# An antibody Fv against Psychromonas LptA

## The starting design

The target was LptA, a lipopolysaccharide export protein from Psychromonas. All structures and binding effects described here came from computational prediction, not from experiments.

Target sequence: MKKIKIGLISSALLFSLSAWALESDYVKPIHVSSISQHAKMKNNSITFVDDVLLTQGSIIIKADKLIVTRTAQPNHEQMLAKGNVATFYQTQEDGRPFNAQANSIHYDVAKSKITLTGNAQVKQLDSRINGAKIIYYLNTEELIVMSDKNNEKRVKTVFLPAQFEKNNNKPNSTKEK

Starting Fv: VH: QVQLQESGPGLVKPSETLSLTCTVSGSSLNDAAWHWVRQPPGKGLEGLGVIYRNDEPGYNSALMSRVTISKDNSKSQVSLKMSSLTAADTAVYYCARYDPHELDAVWGQGTTVTVSS VL: DIQMTQSPSSLSASLGDRVTISCSASQGDYYNLNWYQQKPDGTVKLLIYYAFLRASGVPSRFSGSGSGTDYTLTISSLQPEDIATYYCQQDYSKPYTFGGGTKLEIK

Computed backbone of the complex, before any changes:
């Protein structure tokens, strides 16, 4: 009768299970639906047209058109959503709703990078930011806002804190923008 | 299988402070935002506030001078305090896990609070 | 705070009927609107999130539509277990606020 160790596995499994408690959206399967689609074998692409819906975990992209282009590397798809306007939604890691819109939303799957171009706007609760181009990294939740360099138009970071957020019993002078 | 259980005093006198506790099992408090909602007899749901994972709250503007929501991660508890009670504060009080996109919405059974002399 | 207006406040319908409930927000864009069902025993369940997505386990007869400030919940064929009060809730801005409710009864 020969019984060999079993204990060496349990510790690793427990840590693995803990790591999955907050599974990130960008590692989940991507689902796309639309009224119609068109494949271009020459360009290795598929175009989805009308009532386009992309979901990935809590991520929701709505658009009039979505072009999916594969590269030579697997899992390196480039996705371009277009609309007047196309929209992006996500529940962020802290549970807050995050909304964005633009004429064009580019999703680089390998880099976990969302690029909003043309009438770009991001809204997180009471904060609203407009820009010519906005970049959002899904893995870090980092946001980069770019202004129109052409003239006096400048992109402002607009935080519209509810009066009561600053006064959640004790006002705090914090930052303020 | 997330479970939420509200607890608190059932009967409270006017002008006193209400203290309610929501005990959470099956989820870390840092995995979601947490919501307090009440329902006066025969009336609809009224949100009191939410507290996010980073401890930032969002309170109902009509009540924010009297309401505080807090978390104690070590006890897996979300708390509601409401001062200066009146008969209008008589209601069923619910806690809920706020994450409509990742999990089923999970509400507690509610606890009845009566404010009476 | 965002004011949510629900109509009708109550509704009586026959089994198999198509039921439509409306919700209007004082301000908003995007799709940040949820629908909840409260059964007569007081239990509350999420039905629809992000205006049109069904929560897990919700029957396909429930659907949502709308955007911005105007939203609709539809029950395509009313069943006996659908006796409840239905609430919309915005999660567009803090604090999250509810509509006044629609009490649904079966005739």
């Amino acid at each position: 009768m020969k019984k060999i160790k079993i204990g060496l596995i349990s510790s690793a499994l427990l840590f693995s299970l803990s790591a999955w408690a907050l599974e990130s959206d960008y590692v989940k399967p991507i689902h796309v639906s639309s009224i119609s689609q068109h494949a271009k074998m020459k360009n290795n692409s598929i175009t989805f047209v009308d009532d386009v819906l992309l979901t990935q975990g809590s991520i929701i992209i709505k658009a009039d058109k979505l072009i999916v282009t594969r590269t030579a590397q697997p899992n390196h798809e480039q996705m371009l959503a277009k609309g007047n306007v196309a929209t992006f939604y996500q529940t962020q890691e802290d549970g807050r709703p995050f909304n964005a819109q633009a004429n064009s939303i580019h999703y680089d799957v390998a880099k976990s990078k969302i690029t909003l171009t043309g009438n770009a706007q991001v809204k997180q609760l009471d904060s609203r930011i407009n820009g010519a181009k906005i970049i959002y990294y899904l893995n870090t939740e980092e946001l980069i806002v770019m202004s129109d360099k052409n003239n006096e138009k400048r992109v402002k970071t607009v935080f519209l804190p509810a009066q009561f957020e600053k006064n959640n019993n004790k006002p705090n002078s914090t930052k303020e923008k | 299988q997330v479970q939420l259980q509200e607890s608190g005093p059932g009967l409270v006198k006017p002008s006193e402070t209400l203290s309610l506790t929501c005990t959470v099992s099956g989820s870390s408090l840092n995995d979601a935002a947490w919501h307090w909602v009440r329902q006066p007899p025969g009336k609809g749901l009224e949100g009191l506030g939410v507290i996010y994972r980073n401890d930032e709250p969002g309170y109902n503007s009509a009540l924010m001078s009297r309401v505080t929501i807090s978390k104690d991660n070590s006890k897996s508890q979300v708390s509601l305090k409401m001062s200066s009670l009146t008969a209008a504060d008589t209601a069923v009080y619910y806690c809920a896990r706020y994450d409509p996109h990742e999990l089923d919405a999970v509400w507690g059974q509610g606890t009845t609070v009566t404010v009476s002399s | 705070d965002i004011q949510m207006t629900q109509s009708p406040s109550s509704l009586s319908a026959s089994l198999g009927d198509r039921v439509t409930i409306s919700c209007s927000a004082s301000q908003g864009d995007y799709y940040n609107l949820n629908w909840y069902q409260q059964k007569p025993d007081g239990t509350v369940k999420l039905l629809i999130y992000y205006a049109f997505l069904r929560a897990s386990g919700v029957p396909s007869r429930f659907s949502g539509s709308g955007s911005g400030t105007d939203y609709t919940l539809t029950i395509s064929s009313l069943q006996p277990e659908d006796i409840a009060t239905y609430y919309c809730q915005q999660d567009y801005s803090k604090p999250y606020t509810f509509g006044g409710g629609t009490k649904l009864e079966i005739k």

Binder residues carry H: or L: for the heavy or light chain, numbered sequentially along each; unprefixed residues belong to the target.

The light chain lay across the target's strands, with CDR-L1 beside Asn99 and CDR-L2 over Ile60, while CDR-L3 reached Lys123 through Arg128. CDR-H2 met the Glu93–Arg96 stretch, and CDR-H3 formed a salt bridge with Lys28.

## The central strands and the Glu93–Arg96 stretch

The first candidate combined L:Tyr50→Lys and L:Asp91→Leu. The tyrosine had rested on Ile60 and Tyr89, and the aspartate had grazed Pro97 and Leu125. This sequence was predicted to bind far more loosely than the start. It could not be placed reliably, and either change might have been responsible.

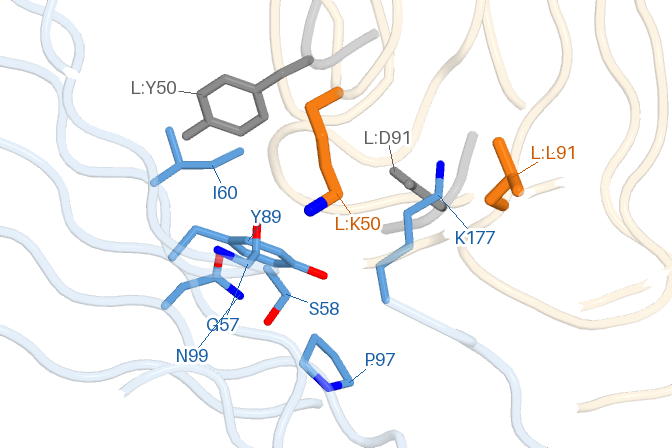
L:Tyr50→Lys and L:Asp91→Leu near Ile60, Tyr89 and Pro97, with old side chains gray, new ones orange and target residues blue. Only one of the repeated predictions is pictured each time, with dashes for its possible hydrogen bonds; the description keeps to bonds found in a majority of the models.

Next came H:His101→Asn and L:Tyr31→Asp, replacing a light touch on Ser58 and Thr91 and a contact with Lys62. Relative to the running best, predicted binding was far worse. No dependable pose emerged, so any attraction between the aspartate and Lys62 was apparently insufficient.

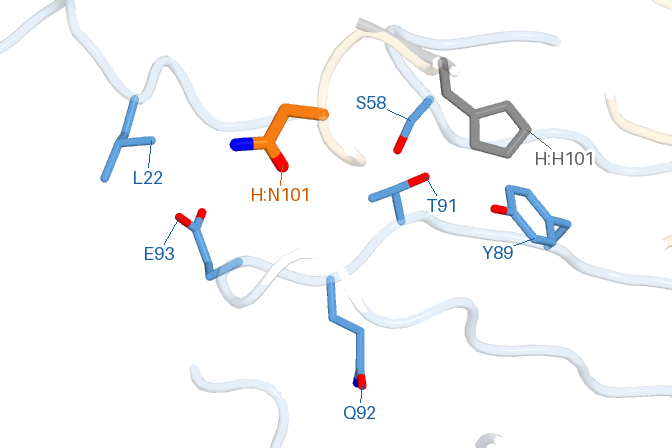
H:His101→Asn overlaid on the earlier pose, near Ser58 and Thr91.

H:Tyr52→Gln and H:Arg53→Ala altered CDR-H2, where the tyrosine met Gly95, Arg96 and Leu125 and the arginine formed a salt bridge with Glu93. The computed verdict was a severely impaired binder. Its position was uncertain, plausibly because a ring and a complementary charge disappeared together.

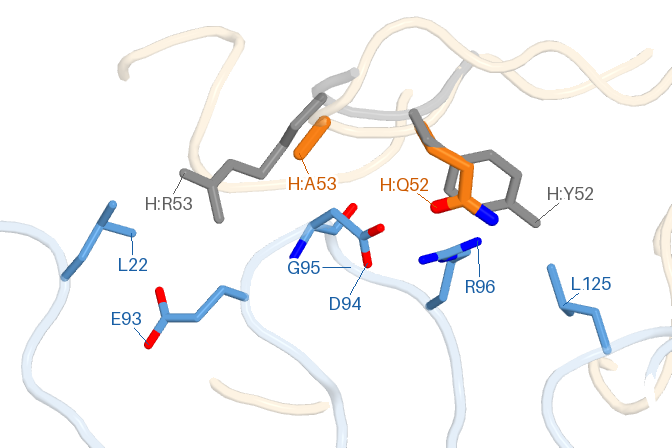
H:Tyr52→Gln and H:Arg53→Ala overlaid on the earlier pose, beside Glu93 through Arg96.

H:Asn54→Ser was paired with L:Tyr30→Phe. The asparagine had brushed Asp94; the tyrosine had covered Asn99, Ala100, Gln101 and Lys123 and hydrogen-bonded to Gln121. This sequence was predicted to bind more tightly and became the running best. In a shifted pose, the serine and the H:Arg53 backbone hydrogen-bonded to Asp94, and L:Tyr50 to Asn99. Phenylalanine kept the ring contacts, suggesting that the hydroxyl was dispensable.

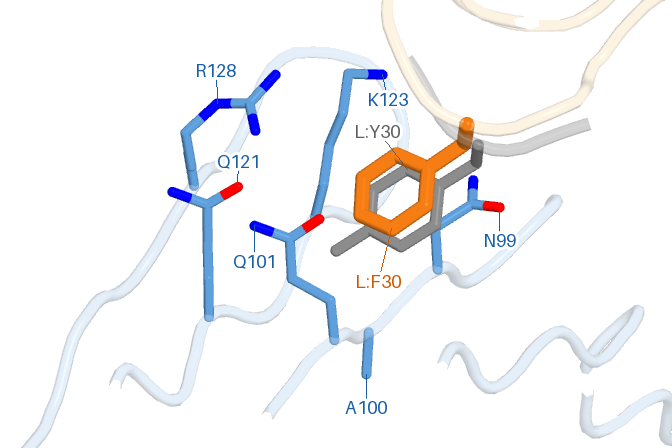
L:Tyr30→Phe beside Asn99, Gln101, Gln121 and Lys123.

H:Asp31→Gly changed a residue without stable target contact, while L:Lys94→Leu changed one lying against Leu125. Relative to the running best, the pair was expected to bind better, and both were carried forward. The pose moved, bringing H:Tyr98 onto Thr91 and H:Leu103 onto Gly57. Leucine still met Leu125 and may have suited that hydrophobic neighbor better, although its contribution was not isolated.

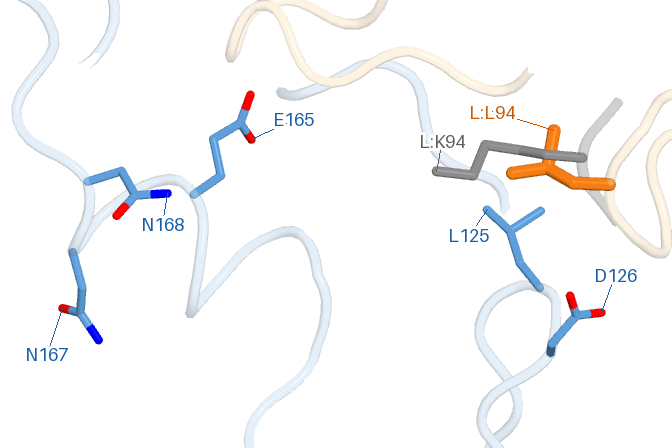
L:Lys94→Leu near Leu125 and Asp126.

## The Lys123–Arg128 edge and the N-terminal region

L:Asp91→Ser came with L:Tyr92→Phe. The aspartate now sat against Pro97, and the tyrosine hydrogen-bonded to Arg128 and, through its backbone, to Lys123. The predicted verdict was a much weaker binder. Serine scarcely reached Pro97, and phenylalanine touched Asn99 and Lys123 without either bond. The shifted pose also put H:Glu56 near Asp94, a likely repulsion.

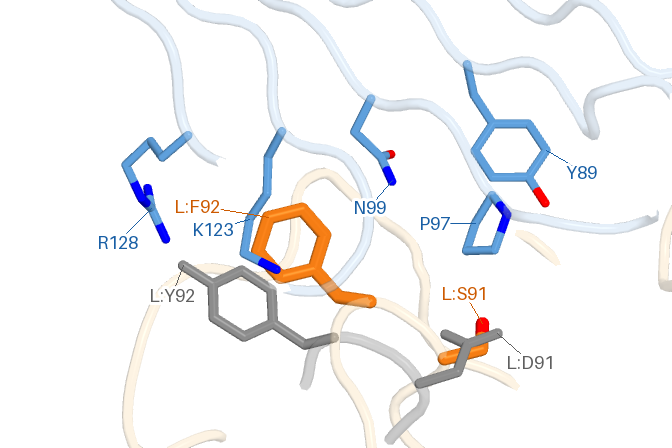
L:Asp91→Ser and L:Tyr92→Phe near Pro97, Lys123 and Arg128.

H:His101→Phe and L:Asp91→Ile introduced hydrophobic side chains. The histidine had been hydrogen-bonding to Glu93 and the Glu23 backbone, and the aspartate touching Pro97. This sequence was predicted to bind far more loosely, with no trustworthy placement. Phenylalanine could not supply those bonds, but L:Asp91 had also been replaced in two earlier large losses.

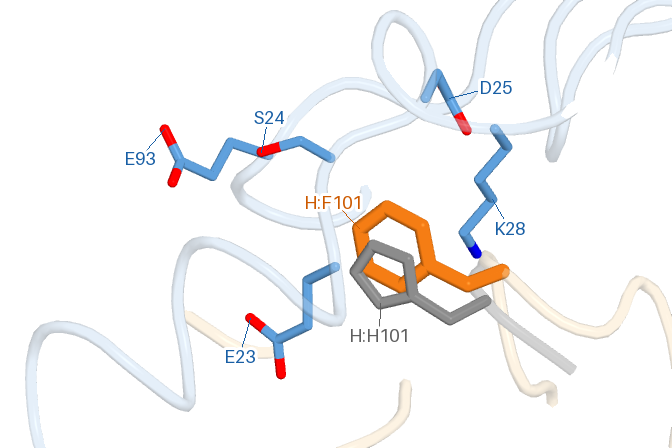
H:His101→Phe near Glu23, Asp25 and Glu93.

L:Asp29→Leu and L:Asn32→Ser replaced the partners of Arg128, held by a salt bridge, and Asn99, held by a hydrogen bond. Against the running best, modelled binding was far worse. The complex was unresolved; removing the charge and shortening the polar side chain may have loosened CDR-L1.

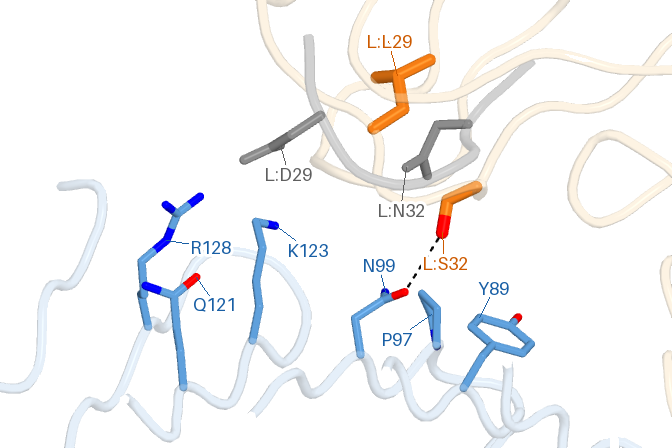
L:Asp29→Leu and L:Asn32→Ser near Arg128 and Asn99.

H:His101→Lys accompanied L:Phe30→Ser. The histidine had engaged Glu23 and Glu93, and the ring had spanned Thr87, Asn99 through Gln101, and Lys123. The computed verdict was an impaired binder. Lysine formed a salt bridge with Asp25 in a shifted pose, but serine only skimmed Asn99. The lost ring surface probably outweighed any electrostatic gain.

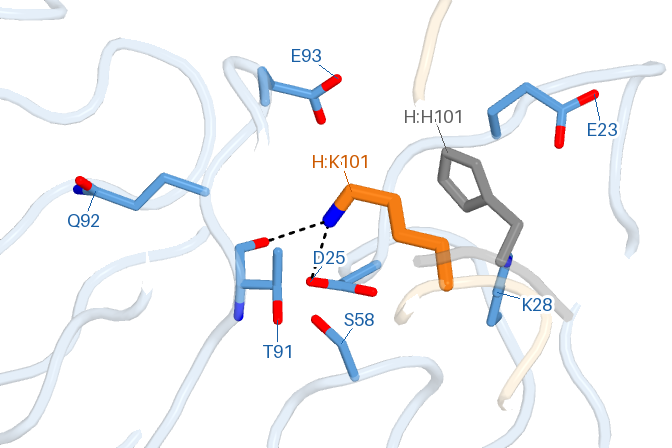
H:His101→Lys near Asp25, Thr91 and Glu93.

## CDR-H2, CDR-H3 and the Ile60 patch

H:Tyr52→Trp and L:Tyr50→Arg replaced one ring against Asp94 through Arg96 and another that met Ile60, Tyr89 and Asn99. This sequence was predicted to bind about as tightly as the running best, which was retained. Both new residues preserved those contacts, and tryptophan added Leu125, though the pose shifted and contacts with Thr91, Gly57 and Pro97 were lost. Both positions seemed to accept another large side chain with a flat group.

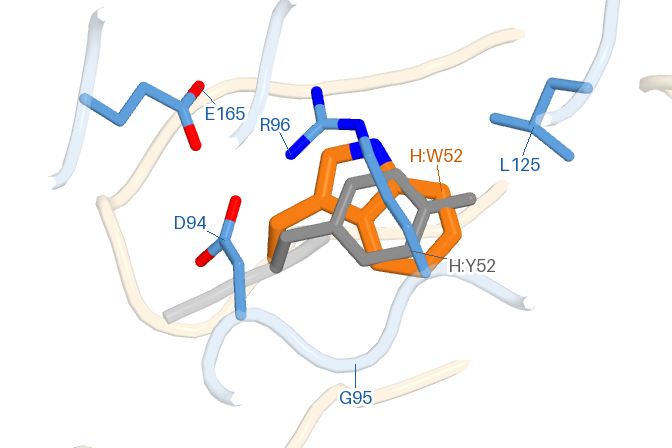
H:Tyr52→Trp beside Asp94, Gly95, Arg96 and Leu125.

H:Tyr52→Arg was then combined with H:Tyr98→Gln, replacing the rings against Asp94 through Arg96 and against Thr91. Relative to the running best, predicted binding was far worse. Arginine gained a salt bridge with Glu165, but glutamine made only glancing contact. The pose shifted and the backbone of H:Arg53 and H:Ser54 lost its hydrogen bonds to Asp94, a plausible cost.

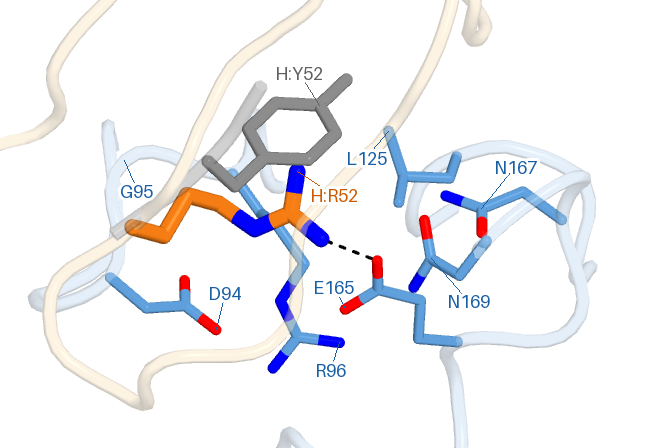
H:Tyr52→Arg near Asp94, Arg96 and Glu165.

H:His101→Lys returned, again replacing the histidine beside Glu23 and Glu93, this time with L:Leu53→Ile at the Ile60 contact. The predicted verdict was an improved binder, which became the running best. Lysine formed salt bridges with Asp25 and Glu93 and hydrogen-bonded to the Thr91 backbone, H:Glu102 regained its bridge to Lys28, and isoleucine still met Ile60. A positive charge probably suited this acidic site, pointing to L:Phe30→Ser as the earlier liability.

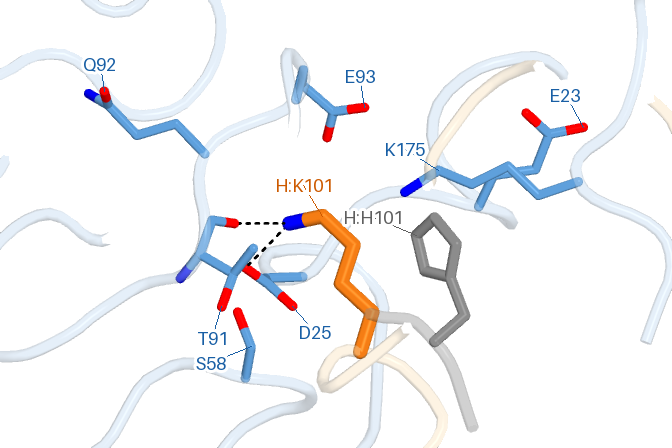
H:His101→Lys among Asp25, Thr91 and Glu93.

## The light-chain loops and the heavy-chain flank

L:Asp29→Lys and L:Ser93→Thr altered the salt bridge to Arg128 and the hydrogen-bond partner of Asp126. This sequence was predicted to bind far more loosely. Threonine kept its bond, whereas lysine bonded to Gln121 instead of Arg128, making the charge reversal the likelier cause.

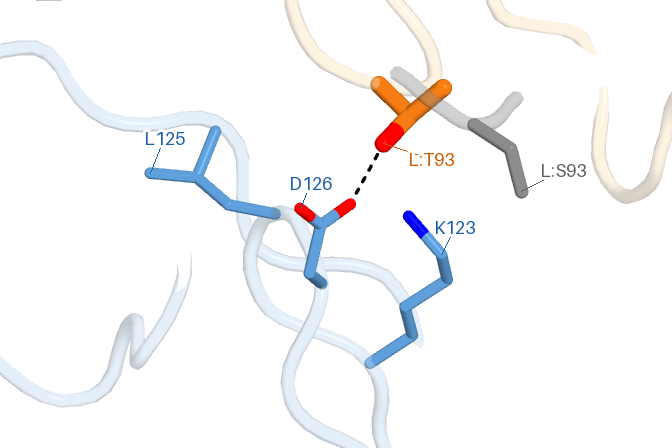
L:Ser93→Thr near Lys123, Leu125 and Asp126.

H:Ser54→Lys and L:Tyr31→Gly replaced a serine that bonded to Asp94 and touched Glu165, and the ring against Lys62. Compared with the running best, expected binding was far worse. No credible pose was found. Lysine may have been too bulky despite its acidic neighbors, or the missing ring may have mattered.

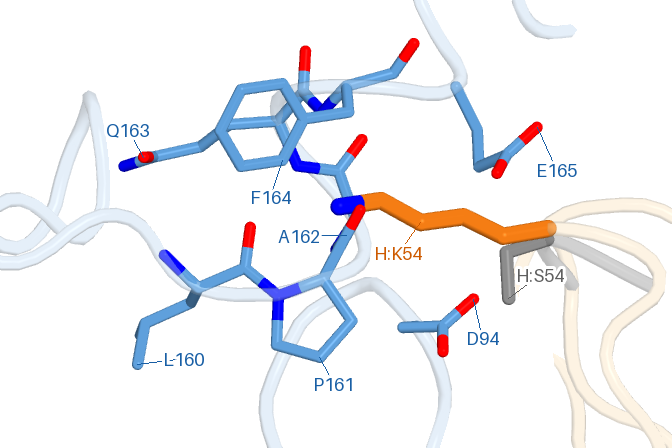
H:Ser54→Lys overlaid on the earlier pose, near Asp94 and Glu165.

L:Phe52→Leu and L:Ile53→Gln changed CDR-L2, where the ring covered Leu53, Ile60 and Lys62 and the isoleucine met Ile60. The modelled verdict was an impaired binder. Glutamine still reached Ile60, but leucine retained only Lys62, suggesting poorer coverage of the hydrophobic patch.

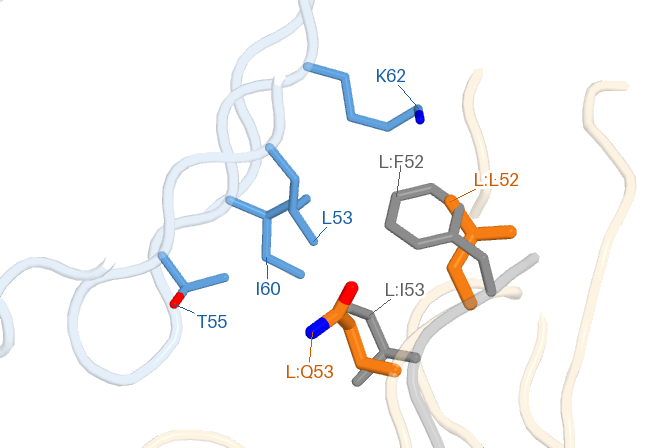
L:Phe52→Leu and L:Ile53→Gln beside Leu53, Ile60 and Lys62.

L:Phe52→Gln replaced that same ring, alongside L:Leu94→Trp at the Leu125 contact. This sequence was predicted to bind more loosely. Glutamine hydrogen-bonded to Lys62, tryptophan merely brushed Asp126, and H:Lys101 lost its bridge to Asp25. The new bond apparently did not repay the lost contacts.

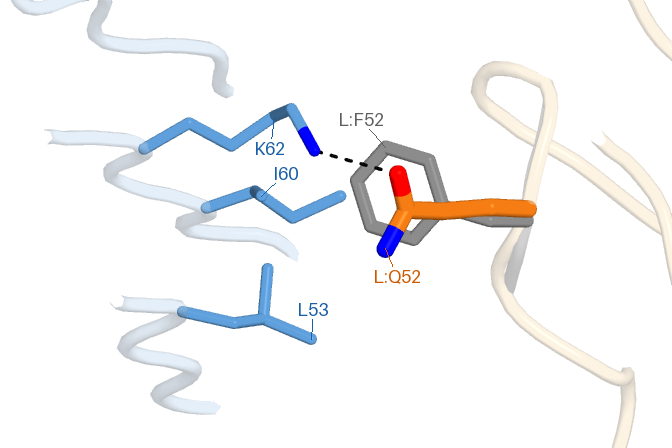
L:Phe52→Gln near Leu53, Ile60 and Lys62.

H:Glu102→Asp shortened the partner of Lys28, while L:Tyr50→Asp replaced the ring meeting Ile60, Tyr89 and Asn99. Relative to the running best, predicted binding was far worse. The pose was indeterminate; a short acid seemed ill-suited to Ile60 and Tyr89, and the shortened salt-bridge partner may also have fallen out of reach.

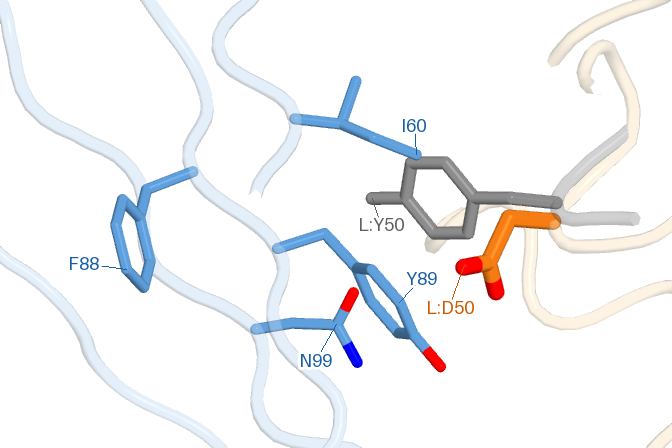
L:Tyr50→Asp overlaid on the earlier pose, near Ile60, Tyr89 and Asn99.

## The final design

The best design carried H:Asp31→Gly, H:Asn54→Ser, H:His101→Lys, L:Tyr30→Phe, L:Leu53→Ile and L:Lys94→Leu. It was predicted to bind far better than the start, with a confidently modelled interface.

Final Fv: VH: QVQLQESGPGLVKPSETLSLTCTVSGSSLNGAAWHWVRQPPGKGLEGLGVIYRSDEPGYNSALMSRVTISKDNSKSQVSLKMSSLTAADTAVYYCARYDPKELDAVWGQGTTVTVSS VL: DIQMTQSPSSLSASLGDRVTISCSASQGDFYNLNWYQQKPDGTVKLLIYYAFIRASGVPSRFSGSGSGTDYTLTISSLQPEDIATYYCQQDYSLPYTFGGGTKLEIK

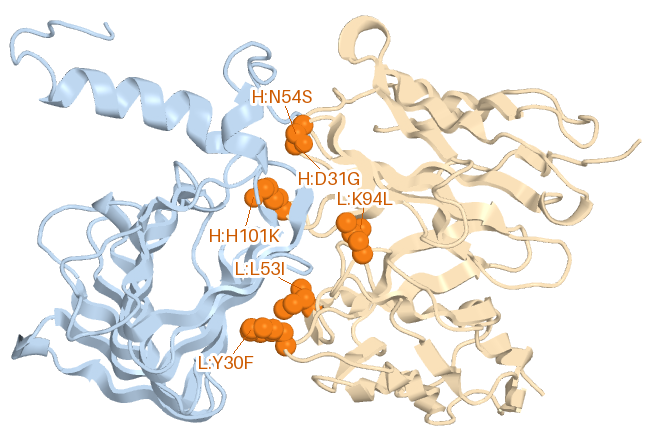
The final complex, with the target pale blue, the binder pale orange and side chains differing from the start as orange spheres.

## What the target wants

Because changes came in pairs, preferences at single positions remained inferences. The predictions favored broad side chains over the strands: rings at L:30 near Asn99, L:31 against Lys62 and L:52 over Leu53 and Ile60, with tyrosine or possibly arginine at L:50. Aliphatic residues suited L:53 against Ile60 and L:94 against Leu125.

Around that surface, they favored matched charges: H:Lys101 for Asp25 and Glu93, H:Glu102 for Lys28, and L:Asp29 for Arg128. At Asp94 they favored H:Ser54 and the H:Arg53 backbone, beside an aromatic H:52. L:Tyr92 and L:Asn32 supplied hydrogen bonds worth preserving.

The predictions argued against shrinking the interface rings or removing the acid at L:29. They also cautioned against replacing L:Asp91: every candidate that did so fared far worse, although its modest contacts did not explain why.